# Reading a nanobody interface through its substitutions

The starting design is a nanobody modelled against 16S rRNA aminocarboxypropyltransferase, which it meets with all three CDR loops and part of its framework.

Starting design: EVQLVESGGGVVQPGGSLRLSCAASGFTVSGPAMYWYRQAAGIERELIARINGRGRIWYVDSVKGRFTISRDNSENTMYLQMNSLRAEDTGLYYCAKFEWIKGEFQVEEIWGQGTLVTVSS

Target: MIRLYAFRDNSCDPRKCTVKRMEKWEMVRVVDSLDRIPRSSLILDPTAEQALSPADRGIPSITALDCSWEVLDTRTIKRWPTRRALPYLVAANPVNFGRPLRLTSVEAFAAALYILGEEDQARQVLSKFNWGLHFLELNAEPLGEYAAAKNSAEVVEIQSYYL

Predicted structure:
């Protein structure tokens, strides 16, 4: 089990709904201050230079930033040395079904958990959404390949087959 | 300039067939992954089929066994053969490809204009 954190800044974001549902089921700890996020947490950062990979296994927690990226300056996020972008995946949520890289927070957490070897936890968080488990079916091939990769470079190579 | 142009849509009775075409320019269809989407009225686009850069094919369950994706390098065209059409297959059909923006974990979405398929019940 990997601990999940979500930072929210009160913005009106469609991903806000999935984080609230996850919190209702005690699957994520929602915080309103960056100071409450451990320095050892893996930050899911779409601007990161390194893709998430199995080389990141053993990380104690994953953090999603459920806020406007326009206001989050890059100097602030550098407080966390482990920042990773998710590789190419397609959304299963009803707003963005089939669109690449348009994941809700629960989809982003599930992808990260799966790649890090926590498939049961990924299924558990997705199961609280009637469309959620379809995310794993939709992405079965690339997720399986990413989870079998050795490192970030191999994840980047694998994603090229879907681009 | 990278472009995709769909064609082959039309009106068909339930149980009928159509073949959609996605003509590509600015790249070779066999290199990248290529995608078919559909959009019914009032609903967001739905991914229905993909052929990846290694030629592996995926279909959404609702079309599996009825639709066949293929590509023809000599025509630089991707196809979607649609058989046993149903009323729920009515919608605007798009082909797409995605280009990686170098140095970023972001993609540029490249879509065709769409071709309308109407299955009248």
């Amino acid at each position: 089990m990997i601990r999940l954190y979500a930072f929210r800044d009160n913005s009106c974001d469609p991903r806000k709904c999935t984080v609230k549902r996850m919190e209702k089921w005690e699957m994520v700890r929602v915080v309103d201050s960056l100071d409450r996020i451990p320095r050892s947490s893996l930050i899911l950062d779409p601007t990161a230079e390194q893709a998430l990979s199995p080389a990141d296994r053993g990380i104690p927690s994953i953090t999603a930033l459920d806020c406007s990226w326009e206001v989050l300056d890059t100097r602030t996020i550098k407080r966390w040395p482990t920042r990773r972008a998710l590789p190419y995946l397609v959304a299963a949520n009803p707003v963005n079904f089939g669109r690449p890289l348009r994941l809700t927070s629960v989809e982003a957490f599930a992808a990260a958990l799966y790649i890090l070897g926590e498939e049961d936890q990924a299924r558990q968080v997705l199961s609280k959404f009637n469309w959620g488990l379809h995310f794993l079916e939709l992405n079965a091939e690339p997720l399986g390949e990413y989870a079998a990769a050795k490192n970030s470079a191999e994840v980047v190579e694998i994603q090229s087959y879907y681009l | 300039e990278v472009q995709l142009v769909e064609s082959g849509g039309g009106v068909v009775q339930p149980g009928g067939s159509l073949r959609l075409s996605c003509a590509a320019s600015g790249f070779t269809v066999s290199g990248p992954a290529m995608y078919w989407y559909r959009q019914a009225a009032g609903i967001e686009r739905e991914l229905i089929a993909r052929i990846n850069g290694r030629g592996r094919i995926w279909y959404v369950d609702s079309v599996k066994g009825r639709f066949t994706i293929s590509r023809d390098n000599s025509e630089n065209t991707m196809y979607l053969q649609m058989n046993s059409l149903r009323a729920e297959d009515t919608g605007l059909y798009y082909c797409a490809k995605f280009e990686w923006i170098k140095g970023e974990f972001q993609v540029e979405e490249i879509w065709g204009q769409g071709t309308l398929v109407t299955v009248s019940s």

Residues are numbered sequentially along each chain, without an antibody scheme. CDR1 and CDR2 hold the target's C-terminal end, Tyr161 to Leu163, while CDR2 arginines pair with its helical Glu141 and Glu145. CDR3 and the framework cover the target loop from Val95 to Arg102, and binder Phe105 settles against a patch that includes target Ala51, Ala85 and Val156.

All structures and binding outcomes here are computed, and none has been tested by experiment. Each mutant is made from, and compared with, the best design so far, called the incumbent.

## Pro32→Lys

What happens when lysine replaces this CDR1 proline? The mutant is predicted to bind better and becomes the incumbent. Either residue only grazes target Leu163, so the contacts do not explain the gain.

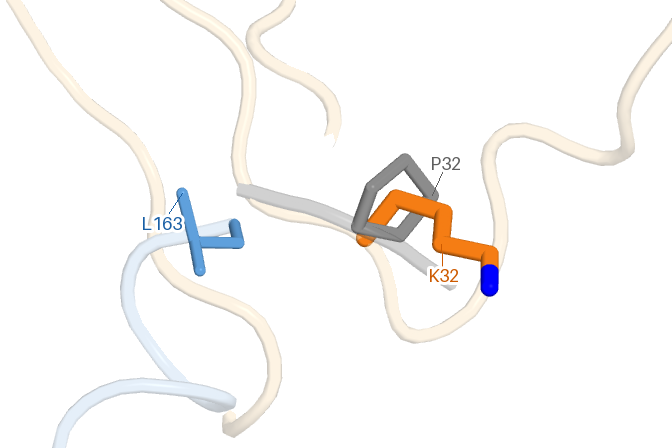
Pro32→Lys beside target Leu163, with the old side chain gray, the new one orange and the target blue. The close-ups each come from a single predicted structure, whose polar contacts are dashed; the description keeps to bonds found in a majority of the models.

## Arg50→Lys and Glu109→Asp

Can CDR2 and CDR3 each take a substitution that preserves charge? Together these are predicted to weaken binding greatly, and both are discarded. Binder Arg50 pairs with target Glu141 and rests on Tyr162, while binder Glu109 pairs with target Arg99 and Arg102. The mutant cannot be placed reliably, suggesting that reach or shape matters at one or both positions.

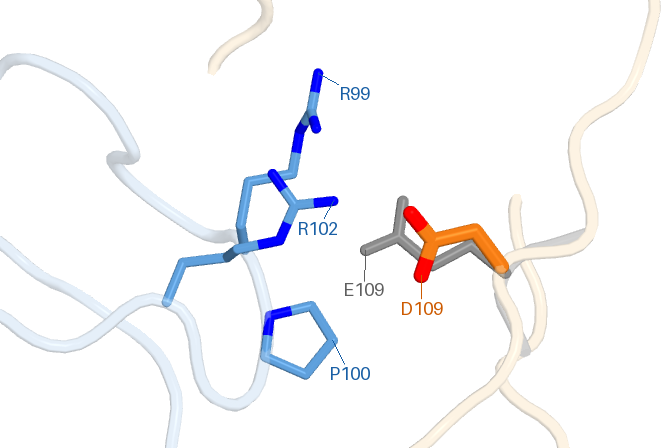
Glu109→Asp with target Arg99, Pro100 and Arg102.

## Ala33→Glu and Phe98→Thr

How do polar residues fare at these CDR1 and CDR3 sites? The pair is predicted to be strongly deleterious, so the incumbent stays. Binder Ala33 nestles against target Tyr162 and Leu163, and binder Phe98 lies on target Pro100. No dependable complex emerges. Crowding the target's tail or uncovering its proline could each be responsible.

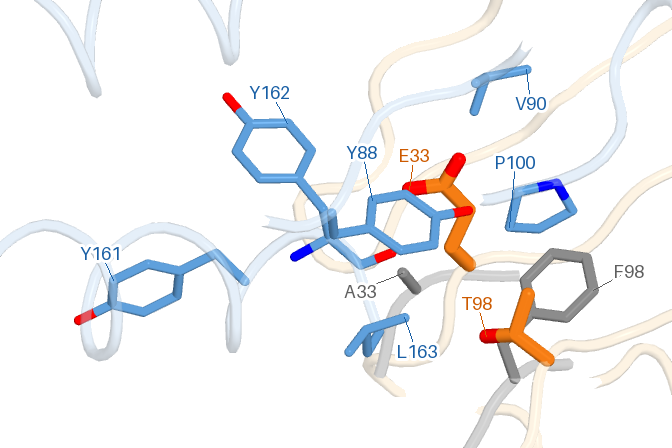
Ala33→Glu and Phe98→Thr among target residues including Tyr88, Pro100, Tyr162 and Leu163.

## Arg54→Lys

Does it matter which basic residue occupies this CDR2 position? The substitution is predicted to be neutral and is not kept. Lysine loses arginine's salt bridge to target Glu145 but still leans on target Tyr161, so that bridge appears dispensable.

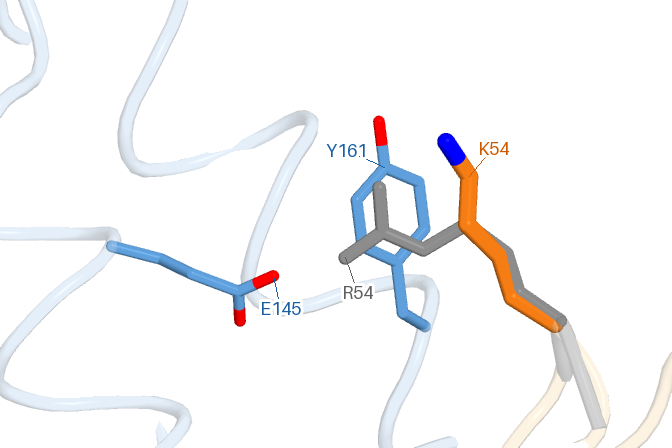
Arg54→Lys with target Glu145 and Tyr161.

## Gly53→Phe and Arg56→Leu

What if CDR2 becomes more hydrophobic? This mutant is predicted to bind far more weakly and is set aside. In the incumbent, Gly53 makes a backbone hydrogen bond with target Tyr161, and binder Arg56 pairs with target Glu141 and Glu145. Without a trustworthy structure, the effects of added bulk and lost charge cannot be separated.

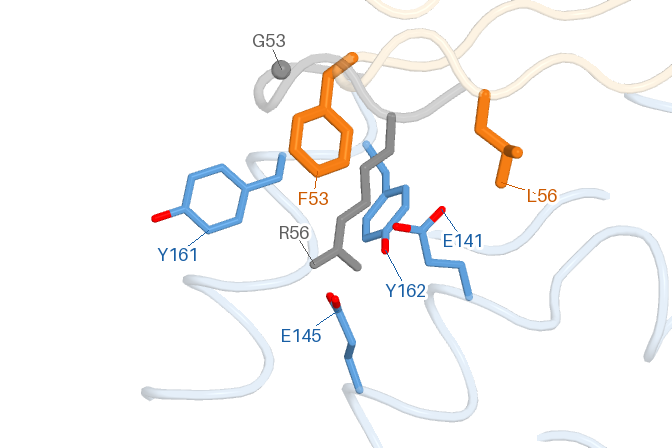
Gly53→Phe and Arg56→Leu with target Glu141, Glu145, Tyr161 and Tyr162.

## Ala33→Leu and Phe105→Tyr

What comes of enlarging one residue in CDR1 and another in CDR3? Predicted binding is much worse, and neither is retained. The binding arrangement becomes uncertain. Leucine may overfill alanine's place against the target's tail, or tyrosine's hydroxyl may suit the patch around target Ala51 and Ala85 poorly.

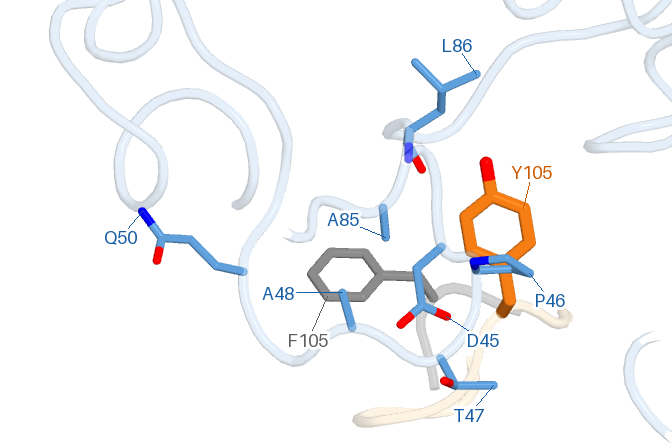
Phe105→Tyr laid onto the incumbent's pose, near target residues including Ala48, Gln50 and Ala85.

## Arg50→Gln and Arg54→Lys

How does CDR2 respond to exchanging both these arginines? The mutant is predicted to bind worse, leaving the incumbent in place. Gln50 loses the salt bridge to target Glu141 and scarcely reaches target Tyr162. Binder Lys54 stays on target Tyr161, but neither it nor binder Arg56 now pairs with target Glu145. Since Lys54 alone is neutral, losing Arg50 is the likelier cause.

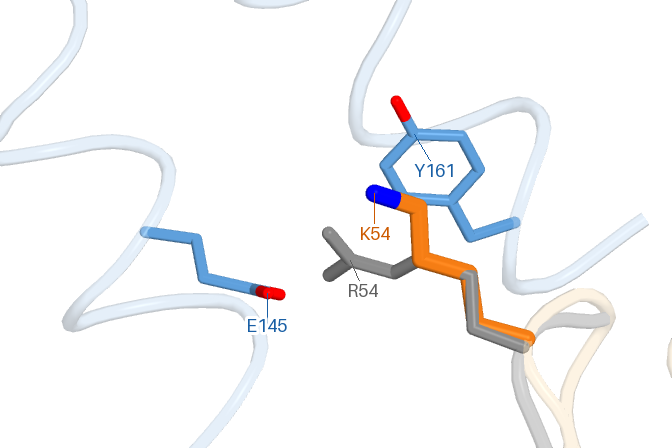
Arg54→Lys in the double mutant, beside target Glu145 and Tyr161.

## Ala33→Val

What does a modest enlargement in CDR1 do by itself? It is predicted to weaken binding sharply and is rejected. Alanine sits close enough to share a backbone hydrogen bond with target Leu163, and valine yields no reliable placement. Lack of room is a plausible reason, which also fits the mutants carrying glutamate or leucine here.

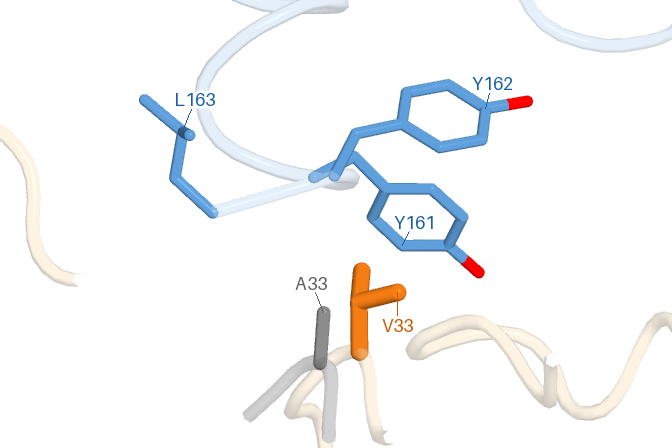
Ala33→Val with target Tyr161, Tyr162 and Leu163.

## Asn52→Asp

Does turning this CDR2 amide into an acid make a difference? Predicted binding is about the same, and asparagine stays. Aspartate gives up the packing against target Tyr162 and brings negative charge near target Glu141. Meanwhile binder Arg56 trades its packing on Glu141 for a hydrogen bond to Tyr162, which may compensate.

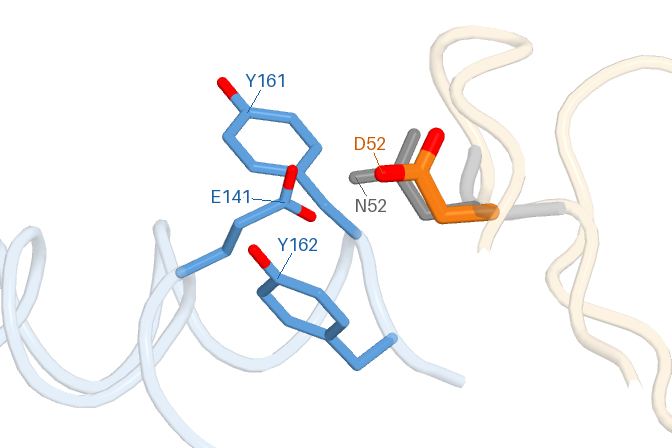
Asn52→Asp with target Glu141, Tyr161 and Tyr162.

## Gly53→Trp

What if the smallest residue in CDR2 becomes the largest? Tryptophan is predicted to be highly deleterious and is dropped. The mutant has no convincing bound structure. Glycine's backbone bond to target Tyr161 requires a close approach, which a large ring probably obstructs, as phenylalanine also might.

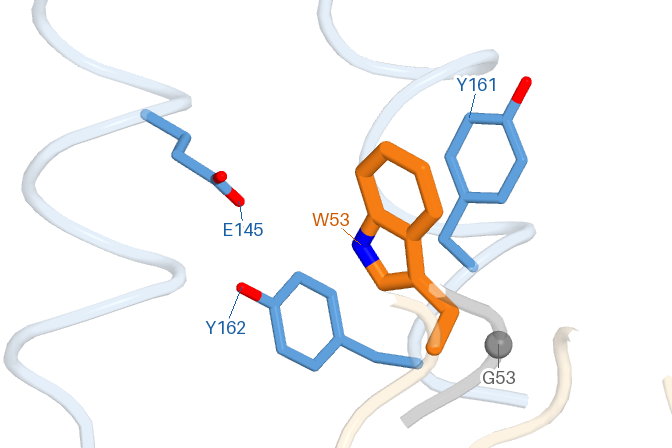
Gly53→Trp with target Glu145, Tyr161 and Tyr162.

## Tyr35→Leu

Can leucine stand in for this CDR1 tyrosine? The mutant is predicted to bind far worse, so tyrosine remains. Tyr35 hydrogen-bonds to target Tyr88 and the backbone of target Tyr162. Leucine, shorter and without a hydroxyl, makes no lasting contact. The bridge from binder Arg50 to target Glu141 also disappears, hinting that tyrosine helps position its neighbours.

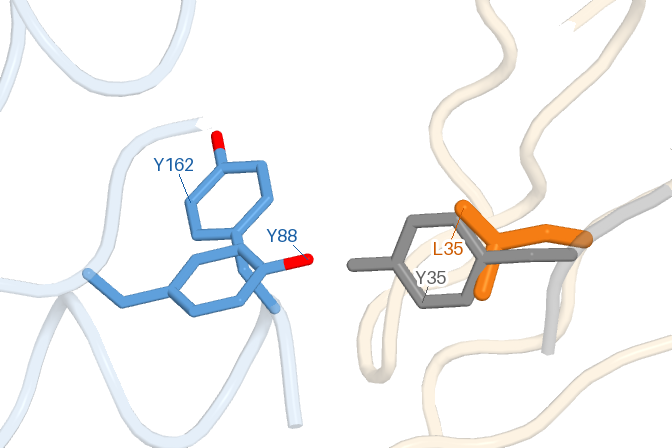
Tyr35→Leu with target Tyr88 and Tyr162.

## Arg54→His

How does histidine compare with arginine in CDR2? It is predicted to weaken binding and is not adopted. Contact with target Tyr161 survives, but binder positions 54 and 56 both lose their salt bridges to target Glu145. Because lysine is tolerated and histidine is mostly uncharged, positive charge may help here even without a direct bridge.

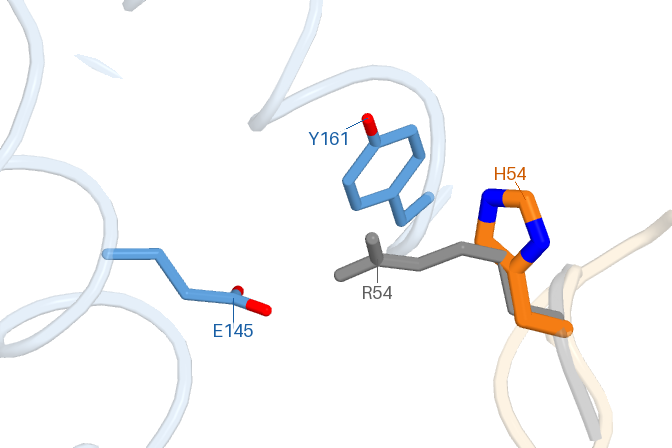
Arg54→His with target Glu145 and Tyr161.

## Gly53→Ser

What about a small polar side chain at this CDR2 glycine? Serine is predicted to be neutral, and the incumbent stands. It preserves the backbone bond to target Tyr161 and adds packing and hydrogen bonding there, perhaps offset by binder Arg56 losing its bridge to target Glu145. A small residue apparently fits.

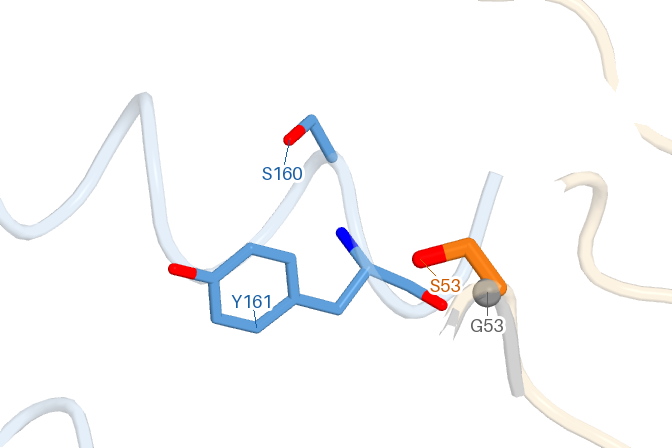
Gly53→Ser with target Ser160 and Tyr161.

## Glu109→Arg

What follows from reversing this CDR3 charge? The mutant is predicted to bind more weakly and goes no further. The salt bridges to target Arg99 and Arg102 vanish, though the new arginine lies along that loop and bonds to its backbone. The nanobody shifts, plausibly through charge repulsion. Binder Arg45 and Gln106 gain contacts, but binder Tyr37 leaves target Gly98 and binder Phe98 leaves target Pro100.

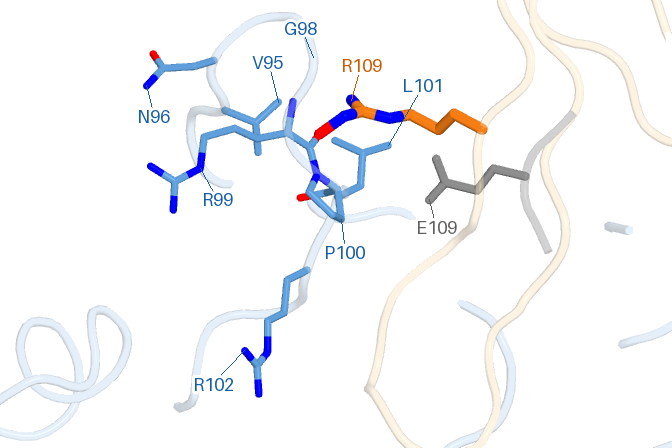
Glu109→Arg along the target loop containing Gly98, Arg99, Pro100 and Arg102.

## Trp100→Leu

What does a smaller hydrophobic residue do at this CDR3 site? Leucine is predicted to strengthen binding and joins Lys32 in the incumbent. Tryptophan touches target Leu101, Gln159 and Leu163, whereas leucine retains only Leu163. The contacts alone do not explain the improvement, although leucine may fit with less strain.

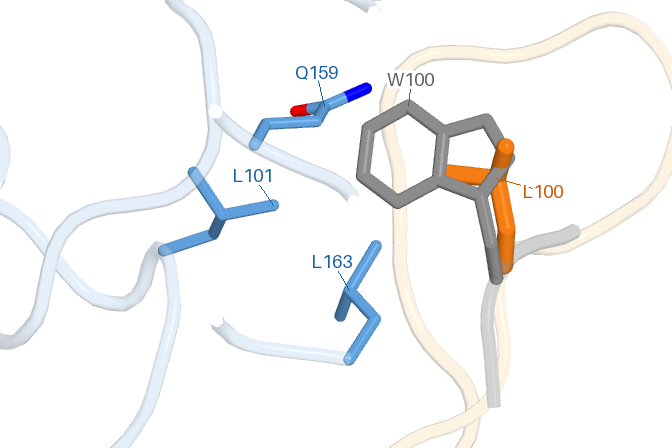
Trp100→Leu with target Leu101, Gln159 and Leu163.

## Arg56→Ser and Glu104→Thr

What if small hydroxyl-bearing residues replace these charges in CDR2 and CDR3? The mutant is predicted to bind more tightly, and both substitutions carry forward. Ser56 hydrogen-bonds to target Glu141 in place of arginine's salt bridge, while binder position 104 makes no persistent contact before or after. A hydroxyl is a good partner for a carboxylate, but neither substitution is tested alone, so the credit cannot be assigned.

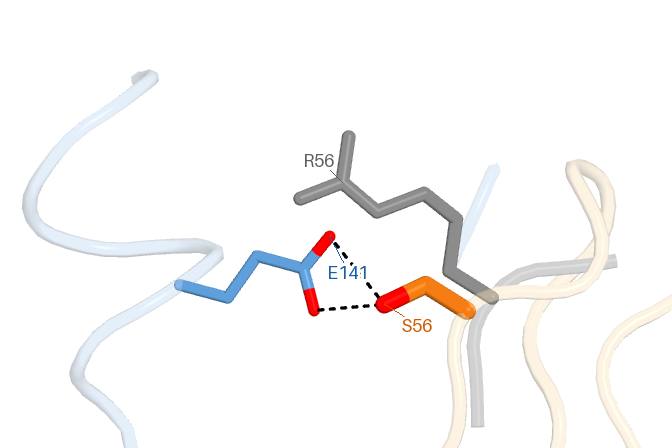
Arg56→Ser with target Glu141.

## Phe98→Met and Gln106→Phe

How does CDR3 fare with a ring removed at one site and added at another? The combination is predicted to be neutral and is not kept. Met98 maintains contact with target Pro100 and adds target Tyr88. Phe106 rests on target Pro46 and Thr47, where glutamine only brushes Pro46 and Leu101. The extra packing brings no evident net gain.

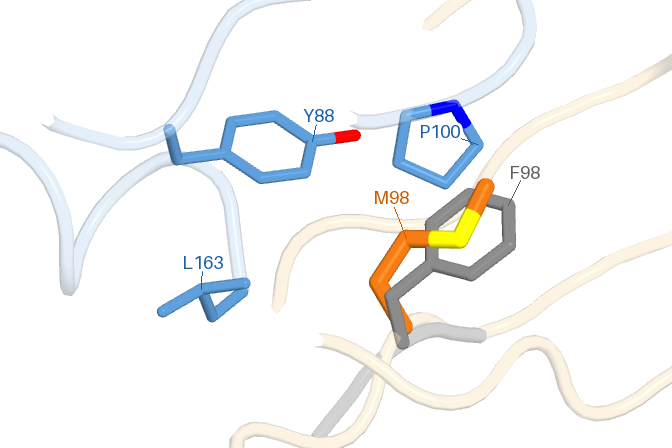
Phe98→Met with target Tyr88, Pro100 and Leu163.

## The final design

The best design carries Pro32→Lys, Arg56→Ser, Trp100→Leu and Glu104→Thr. It is predicted to bind far better than the start, with a confidently modelled interface.

Final design: EVQLVESGGGVVQPGGSLRLSCAASGFTVSGKAMYWYRQAAGIERELIARINGRGSIWYVDSVKGRFTISRDNSENTMYLQMNSLRAEDTGLYYCAKFELIKGTFQVEEIWGQGTLVTVSS

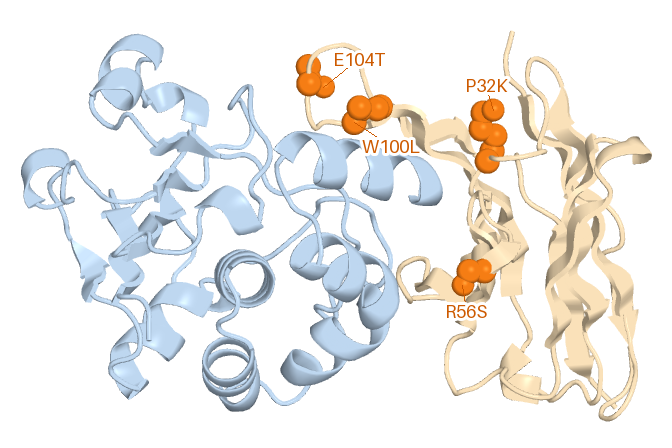
The whole final complex, with the target pale blue, the binder pale orange and the side chains that differ from the start as orange spheres.

## What this target wants

At the target's C-terminal end, the predictions favor a close backbone approach, with alanine at binder position 33 and glycine or serine at 53. They also favor binder Tyr35, for its hydrogen bonds to target Tyr88 and Tyr162, and leucine over tryptophan at binder position 100.

Opposite target Glu141 and Glu145, they favor binder Arg50 and either arginine or lysine at 54. Serine serves at 56, at least alongside binder Thr104. Opposite target Arg99, they favor glutamate at binder position 109, with a hydrophobic residue at binder position 98 covering target Pro100. Binder Phe105 and the framework's Tyr37 and Trp111 are in the interface at both start and finish, though none is tested alone.

The predictions argue against enlarging binder position 33, putting a large ring at 53, replacing Tyr35 with leucine, removing the positive charge at 50 or 54, and reversing the charge at 109. Overall, they favor side chains that match the available space and local charge, and added contact alone does not reliably improve predicted binding.